Designing a nanobody against bacterial L-ectoine synthase

The target is bacterial L-ectoine synthase: MSVDRIAWSRVEDVPTIELKPGIEYSHRLITQEGQGSSFSFHITSIAAGFEHEARGDGEHESVLYCLHGGSTQTLPDGTVHEFRPGDAVYLPREHEYHHAVGPAGLVMAVSCTPSR

The starting nanobody is: QVQLVESGGALVQPGGSLRLSCAASGFSISTYAMRWYRQAPGKEREWVAAISSRTGGTTYEDSVKGRFTISRDDARNTVYLQMNSLKPEDTAVYYCAAFKERPPFPGIVVLRPDHWGQGTQVTVSS

The two are predicted to dock like this:
Amino acid sequence: MSVDRIAWSRVEDVPTIELKPGIEYSHRLITQEGQGSSFSFHITSIAAGFEHEARGDGEHESVLYCLHGGSTQTLPDGTVHEFRPGDAVYLPREHEYHHAVGPAGLVMAVSCTPSR
Amino acid sequence: QVQLVESGGALVQPGGSLRLSCAASGFSISTYAMRWYRQAPGKEREWVAAISSRTGGTTYEDSVKGRFTISRDDARNTVYLQMNSLKPEDTAVYYCAAFKERPPFPGIVVLRPDHWGQGTQVTVSS
Repeated sequence: MSVDRIAWSRVEDVPTIELKPGIEYSHRLITQEGQGSSFSFHITSIAAGFEHEARGDGEHESVLYCLHGGSTQTLPDGTVHEFRPGDAVYLPREHEYHHAVGPAGLVMAVSCTPSR
Repeated sequence: QVQLVESGGALVQPGGSLRLSCAASGFSISTYAMRWYRQAPGKEREWVAAISSRTGGTTYEDSVKGRFTISRDDARNTVYLQMNSLKPEDTAVYYCAAFKERPPFPGIVVLRPDHWGQGTQVTVSS
């Protein structure tokens, strides 16, 4: 039985998850395991010049918010969107895009539900 | 003087193997993630492989996975790329790069390389 409570988290105190070692890191500030939350919140850092195909898992929807650097997101129809500091992106449970991280790297906040 | 120097690039037959080395001087790689990039003629520089200083974990670009192995020897201040089953499309200048791993706050981890090498040419020719 969990009890809802206010919880505080500092990035230097949380686990770093190496999603792609040497390339992509997640600092998991709020999680189901840590706080019992229905949403998770983490800071993701991605190496400059990294490119990959991003794809939804059918389970989680997410919001991304760019804190530093930037990237481009190219949809399957070829449409290109820039992701710059201050921009937000909503990712539904099913999605697909080519993600190209710019020369300054990318640091973003990510919230998703259900929590990770 | 901070420097990364790649070596081991050569002309090789398809199916052959090469081992690239990247020697660092002027700094210790022990707290740096190390990456290999390559640039083929007429193409943008692309990442190939990375190795974390935190866990020693590795990440590979899909087209090289299973054929290339990145490793580090912190005592020798050197990073390696073992390349097996080489194909003509692996022809490129290969670059070593280092970036300091640190927490995102108060200084955000900027995964932009702090240091680049000069490159070594790998040519896979039929």

Nothing here is measured in a lab: every structure is computed, and each effect is judged from the predicted interface.

We begin by swapping Pro103 to Arg in the binder's CDR3 loop, where the proline has no steady target contact. With this swap, the binder is predicted to bind far better, and the variant becomes the working design. Arg103 has no steady contact either, but binder Phe105 now meets target Leu67 and Val107, and binder Pro106 meets target Glu12, while binder Glu101 loses its hydrogen bond to target Tyr25. Removing a rigid proline probably lets the loop settle differently.

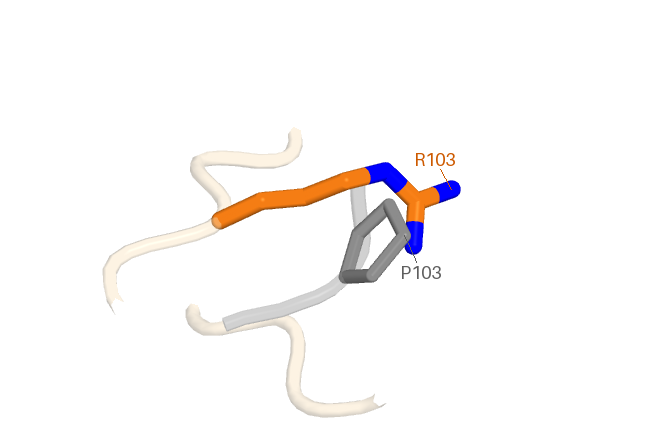
Pro103 to Arg, with the old binder laid onto the new pose, the old side chain gray and the new one orange; target residues, otherwise blue, are too distant to appear. These views use one predicted model apiece and draw its polar contacts as dashes; the text goes by what most predictions agree on, which may be fewer bonds.

The next round swaps Arg35 to Tyr in CDR1. The arginine grazes target Gly22, Ile23, Ala47, Ala48 and Phe50. Predicted affinity turns out far lower, and the swap is dropped. The complex cannot be modelled with confidence, so we can only suspect that a stiff ring fits poorly here.

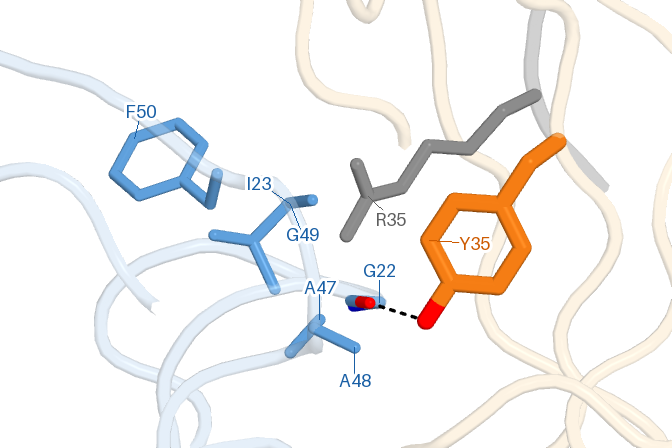
Arg35 to Tyr, with target Gly22, Ile23 and Ala47 through Phe50.

In CDR3, Arg112 to Thr replaces a residue lying against target Ala48 and Ala104. In this variant, modelled recognition of the target is better, and Thr112 joins the working design. It touches the same alanines, which may suit a short, uncharged neighbour better than a long, charged one.

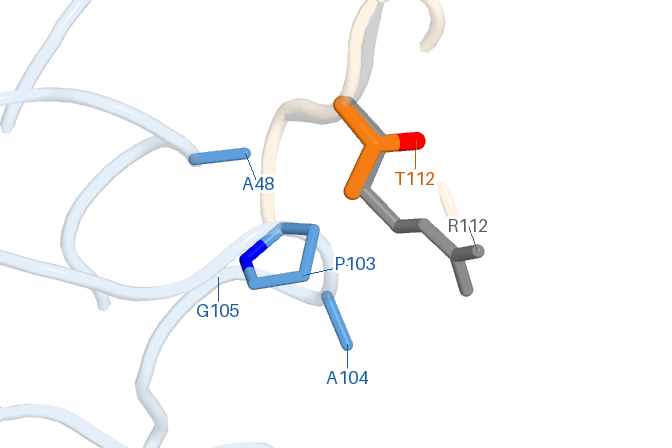
Arg112 to Thr, with target Ala48, Pro103, Ala104 and Gly105.

Pro104 to Asn changes a CDR3 residue that rests on target His68. The binder is expected to bind far worse, so the proline stays. Asn104 finds no lasting partner, binder Val110 leaves target Ser45 and Gly105, and binder Trp47 leaves target Ile23. New hydrogen bonds from binder Arg35 and Trp47 to the target backbone apparently cannot compensate. This proline may hold the loop in shape.

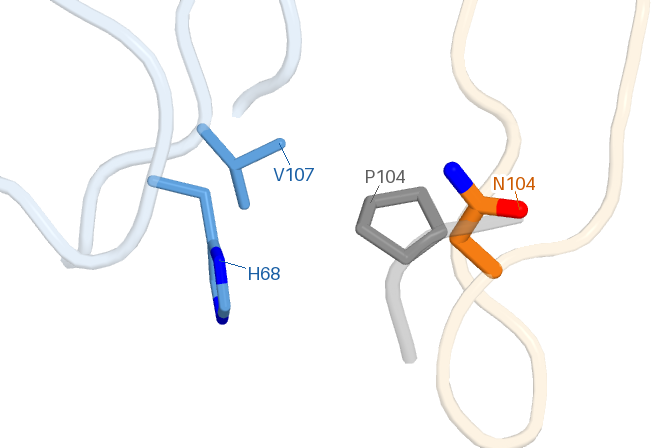
Pro104 to Asn, with target His68 and Val107.

In CDR2, Gly57 to Leu adds a side chain where the glycine just brushes target Pro21. Computed affinity comes out far lower, and the glycine is kept. Leu57 sits against Pro21 and binder Arg35 gains a hydrogen bond to the backbone of target Gly22, so the contacts do not explain the loss. The loop may need a backbone shape that glycine adopts most easily.

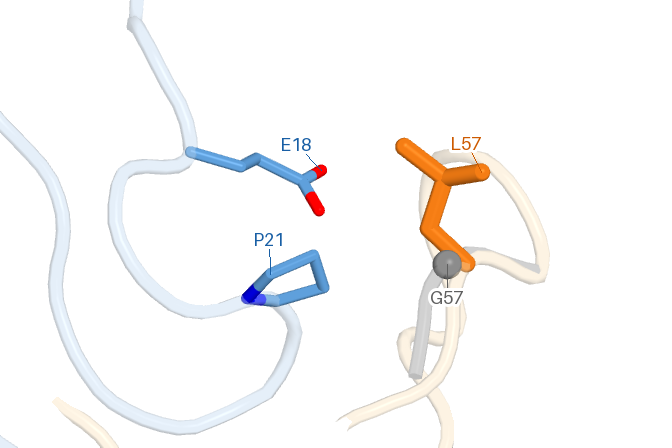
Gly57 to Leu, with target Glu18 and Pro21.

Ala33 to His alters a CDR1 residue in faint contact with target Gly22. Predicted recognition is poorer, and the working design keeps alanine. The histidine presses on Gly22 and hydrogen-bonds to target Tyr25, but accommodating its ring probably costs more than those contacts return.

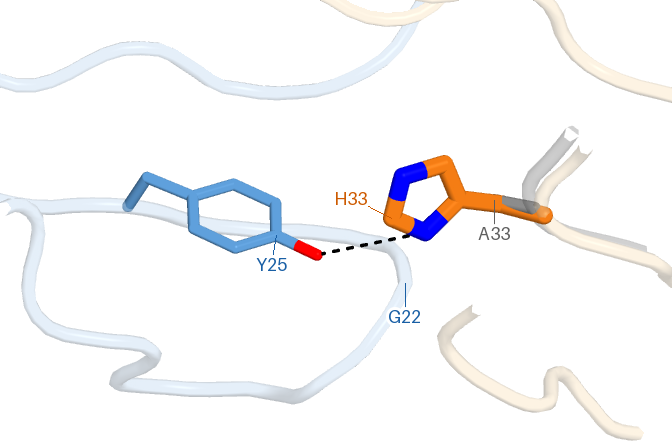
Ala33 to His, with target Gly22 and Tyr25.

Pro104 to Ser returns to the binder proline beside target His68. If this swap is made, the binder is predicted to bind far worse, so it is set aside. Serine makes no steady contact, and binder Trp47, Phe105 and Ile108 lose target Ile23, Leu67 and Val107, respectively. As with asparagine, the changes spread, suggesting that the proline positions its neighbours.

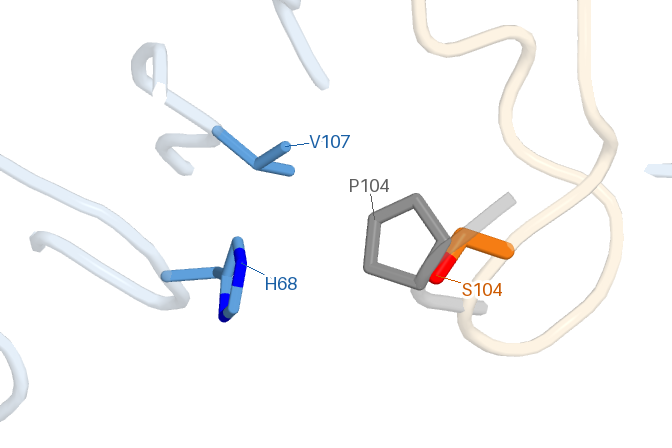
Pro104 to Ser, with target His68 and Val107.

Ala33 to Leu puts a larger hydrophobic group where the binder's alanine skims target Gly22. Modelled affinity is far lower, and alanine remains. No reliable pose emerges, but the histidine and leucine results together suggest that room here is scarce.

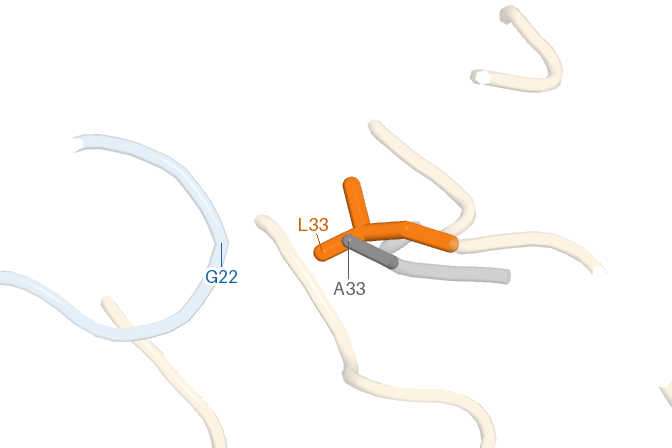
Ala33 to Leu, with target Gly22.

Gly57 to Phe gives an aromatic ring to the binder position that lightly touches target Pro21. Recognition is predicted to be far poorer, and the swap is discarded. The binder's placement is too uncertain to read contacts from. Like leucine, phenylalanine may crowd or strain the loop.

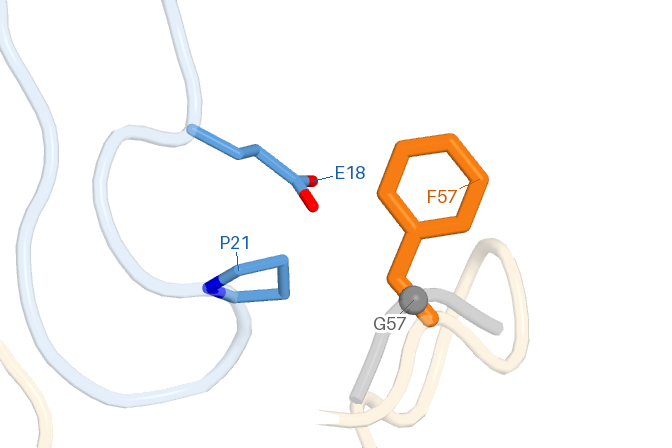
Gly57 to Phe, with target Glu18 and Pro21.

Ser52 to His changes a CDR2 residue that hydrogen-bonds to target Glu18 and lies against target Pro21. The binder is expected to bind far more weakly, so serine stays. Histidine trades those partners for contact with target Gly22 and a hydrogen bond to target Tyr25, which binder Leu111 no longer touches. A small hydroxyl side chain seems better matched to the Glu18 carboxylate.

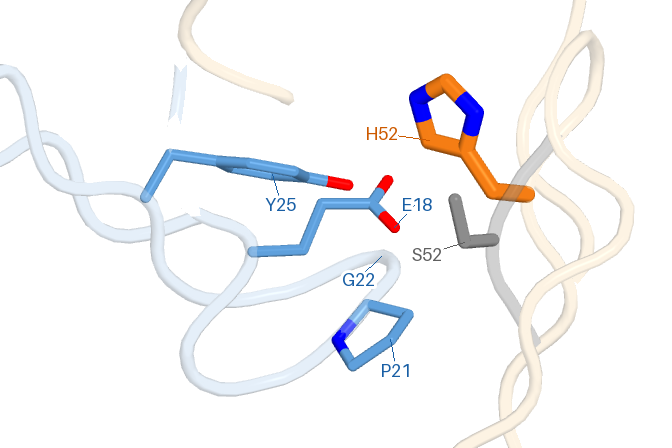
Ser52 to His, with target Glu18, Pro21, Gly22 and Tyr25.

The following round swaps Thr59 to Tyr in CDR2. The threonine contacts target Lys20 and Ile23 and hydrogen-bonds to the backbone of target Pro21. Predicted affinity is about unchanged, and the working design retains threonine. Tyrosine keeps the packing without the hydrogen bond, so either that bond matters little or the ring makes up for it.

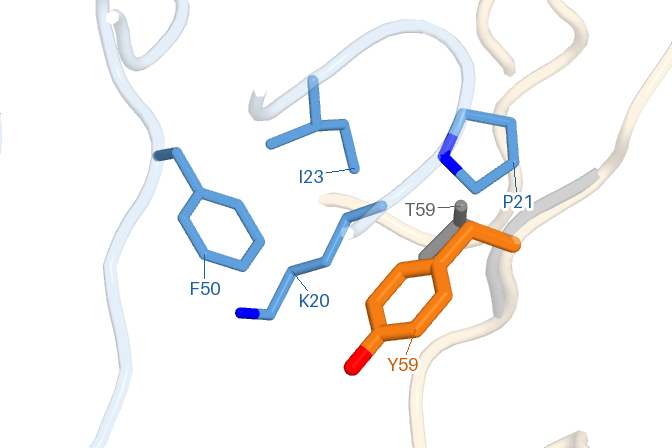
Thr59 to Tyr, with target Lys20, Pro21, Ile23 and Phe50.

Phe105 to Arg replaces the CDR3 ring nestled against target Leu67, His68 and Val107. Computed recognition is poorer, and phenylalanine is kept. Arginine holds no steady contact, binder Pro104 loses target His68, and binder Ile108 loses target Val11 and Ile43, although binder Glu101 and Val110 gain contacts. This largely nonpolar patch probably prefers a ring to a charge.

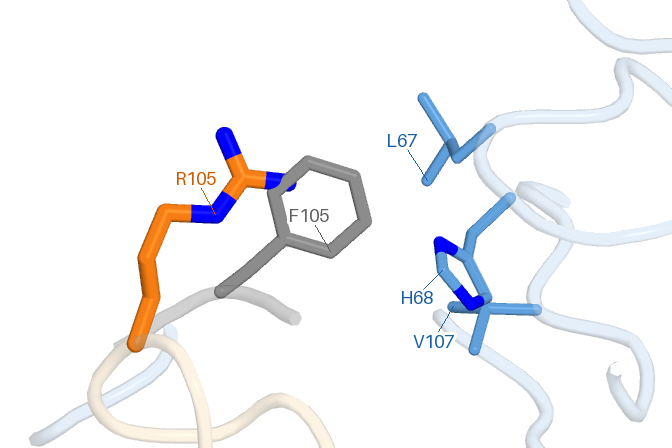
Phe105 to Arg, with target Leu67, His68 and Val107.

Pro106 to Lys brings a positive charge to the CDR3 position touching target Glu12. With this swap, the binder is modelled to bind worse, so proline remains. Lysine still touches Glu12 but shows no salt bridge, while binder Val110 loses target Ser45 and binder Thr112 loses target Ala48. Loop stiffness may matter more here than opposite charge.

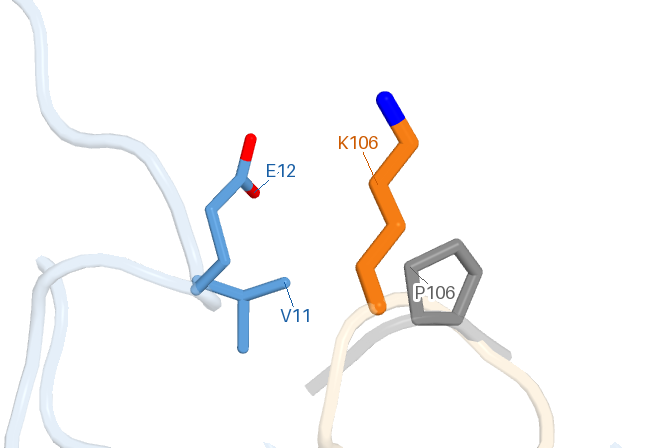
Pro106 to Lys, with target Val11 and Glu12.

Thr58 to Asn alters a CDR2 residue that only grazes target Pro21. Expected affinity turns out much the same, and the swap is not carried forward. Asparagine's contact is equally faint, suggesting that this side chain contributes little.

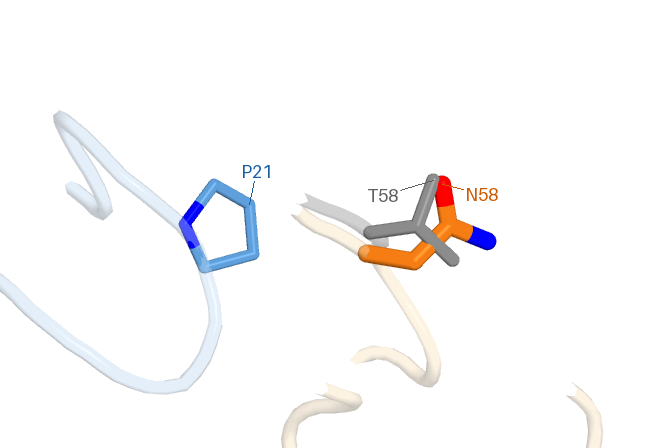
Thr58 to Asn, with target Pro21.

Thr55 to Asp changes a CDR2 residue that leans on target Glu18 and hydrogen-bonds to it. In this variant, predicted recognition is poorer, and threonine stays. Aspartate loses the hydrogen bond and sets a negative charge near the glutamate, which likely repels it.

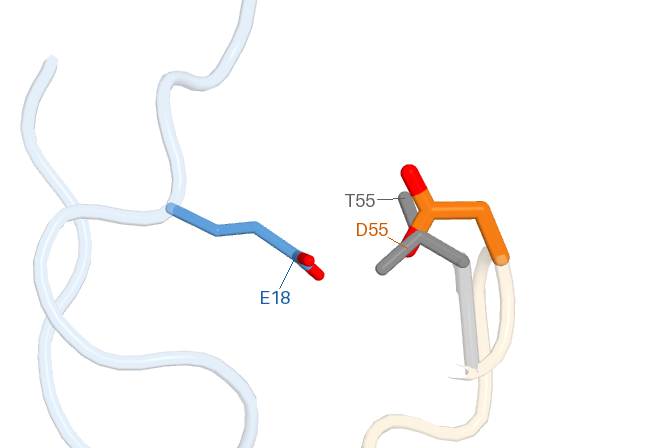
Thr55 to Asp, with target Glu18.

Val109 to Ile lengthens a CDR3 residue whose backbone hydrogen-bonds to target Ser45. The binder is predicted to bind about equally well, and valine is retained. Isoleucine preserves the bond, probably because a main-chain contact is insensitive to so modest a swap.

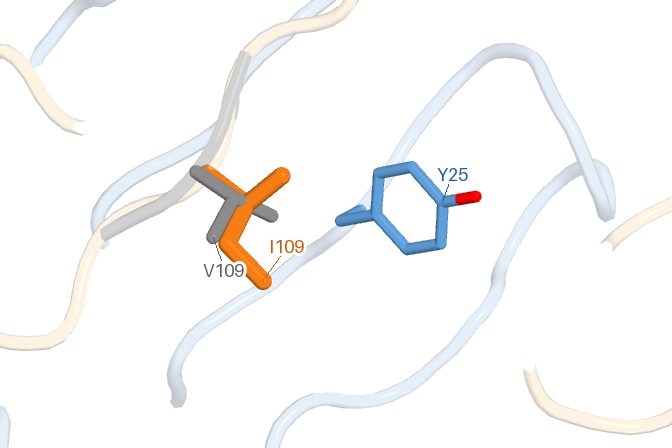
Val109 to Ile, with target Tyr25.

Arg35 to Val shortens the CDR1 residue that brushes target Gly22, Ile23, Ala47 and Ala48. Computed affinity turns out higher, and Val35 enters the working design. Valine has no steady target contact, while binder Trp47 leaves target Ile23 and hydrogen-bonds to the backbone of target Glu51. Given the tyrosine result, less bulk may let the two surfaces settle together.

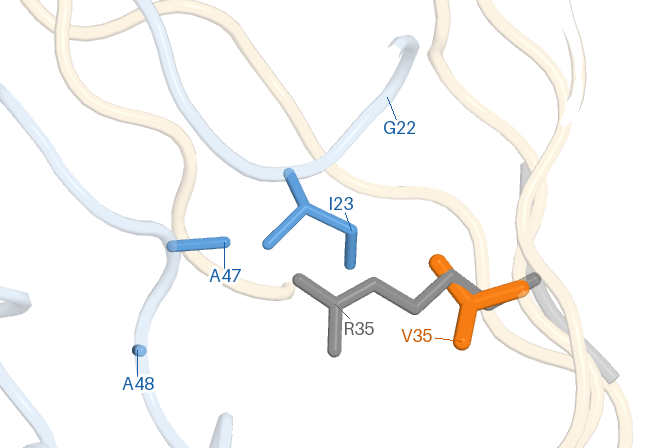
Arg35 to Val, with target Gly22, Ile23, Ala47 and Ala48.

The best design overall combines Pro103 to Arg, Arg112 to Thr and Arg35 to Val. It is predicted to bind far better than the starting nanobody, with moderate confidence in the modelled interface.

Its sequence is: QVQLVESGGALVQPGGSLRLSCAASGFSISTYAMVWYRQAPGKEREWVAAISSRTGGTTYEDSVKGRFTISRDDARNTVYLQMNSLKPEDTAVYYCAAFKERRPFPGIVVLTPDHWGQGTQVTVSS

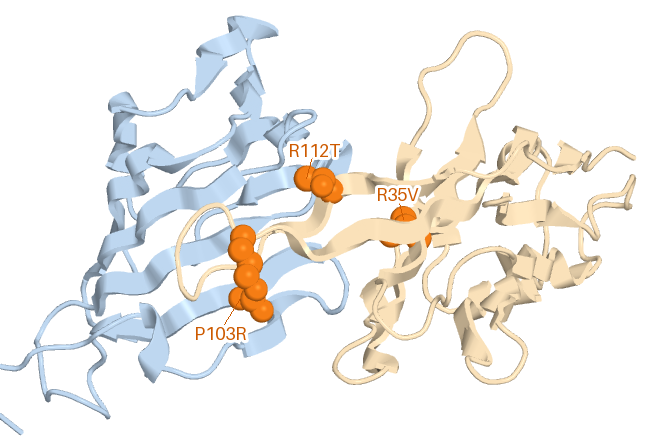
The whole final complex, with the target pale blue, the binder pale orange and the side chains that differ from the start as orange spheres.

The predictions favor a binder whose CDR3 lays nonpolar side chains on the target's strands. Binder Phe105 covers target Leu67, His68 and Val107, with binder Pro104 and Pro106 probably bracing it. Binder Ile108, Val110 and Leu111 extend that surface, and framework Trp47 meets target Phe50, although these go untested. Arginine is favored over proline at binder position 103, and compact, uncharged valine and threonine over arginine at 35 and 112, respectively.

In CDR2, the predictions favor the small hydrogen-bond donors Ser52 and Thr55 facing target Glu18, while binder positions 58 and 59, like 109 in CDR3, tolerate the swaps tried. They argue against bulk at binder positions 33, 35, 52 and 57, a negative charge at 55, a positive charge in place of Phe105, and the loss of either proline flanking it.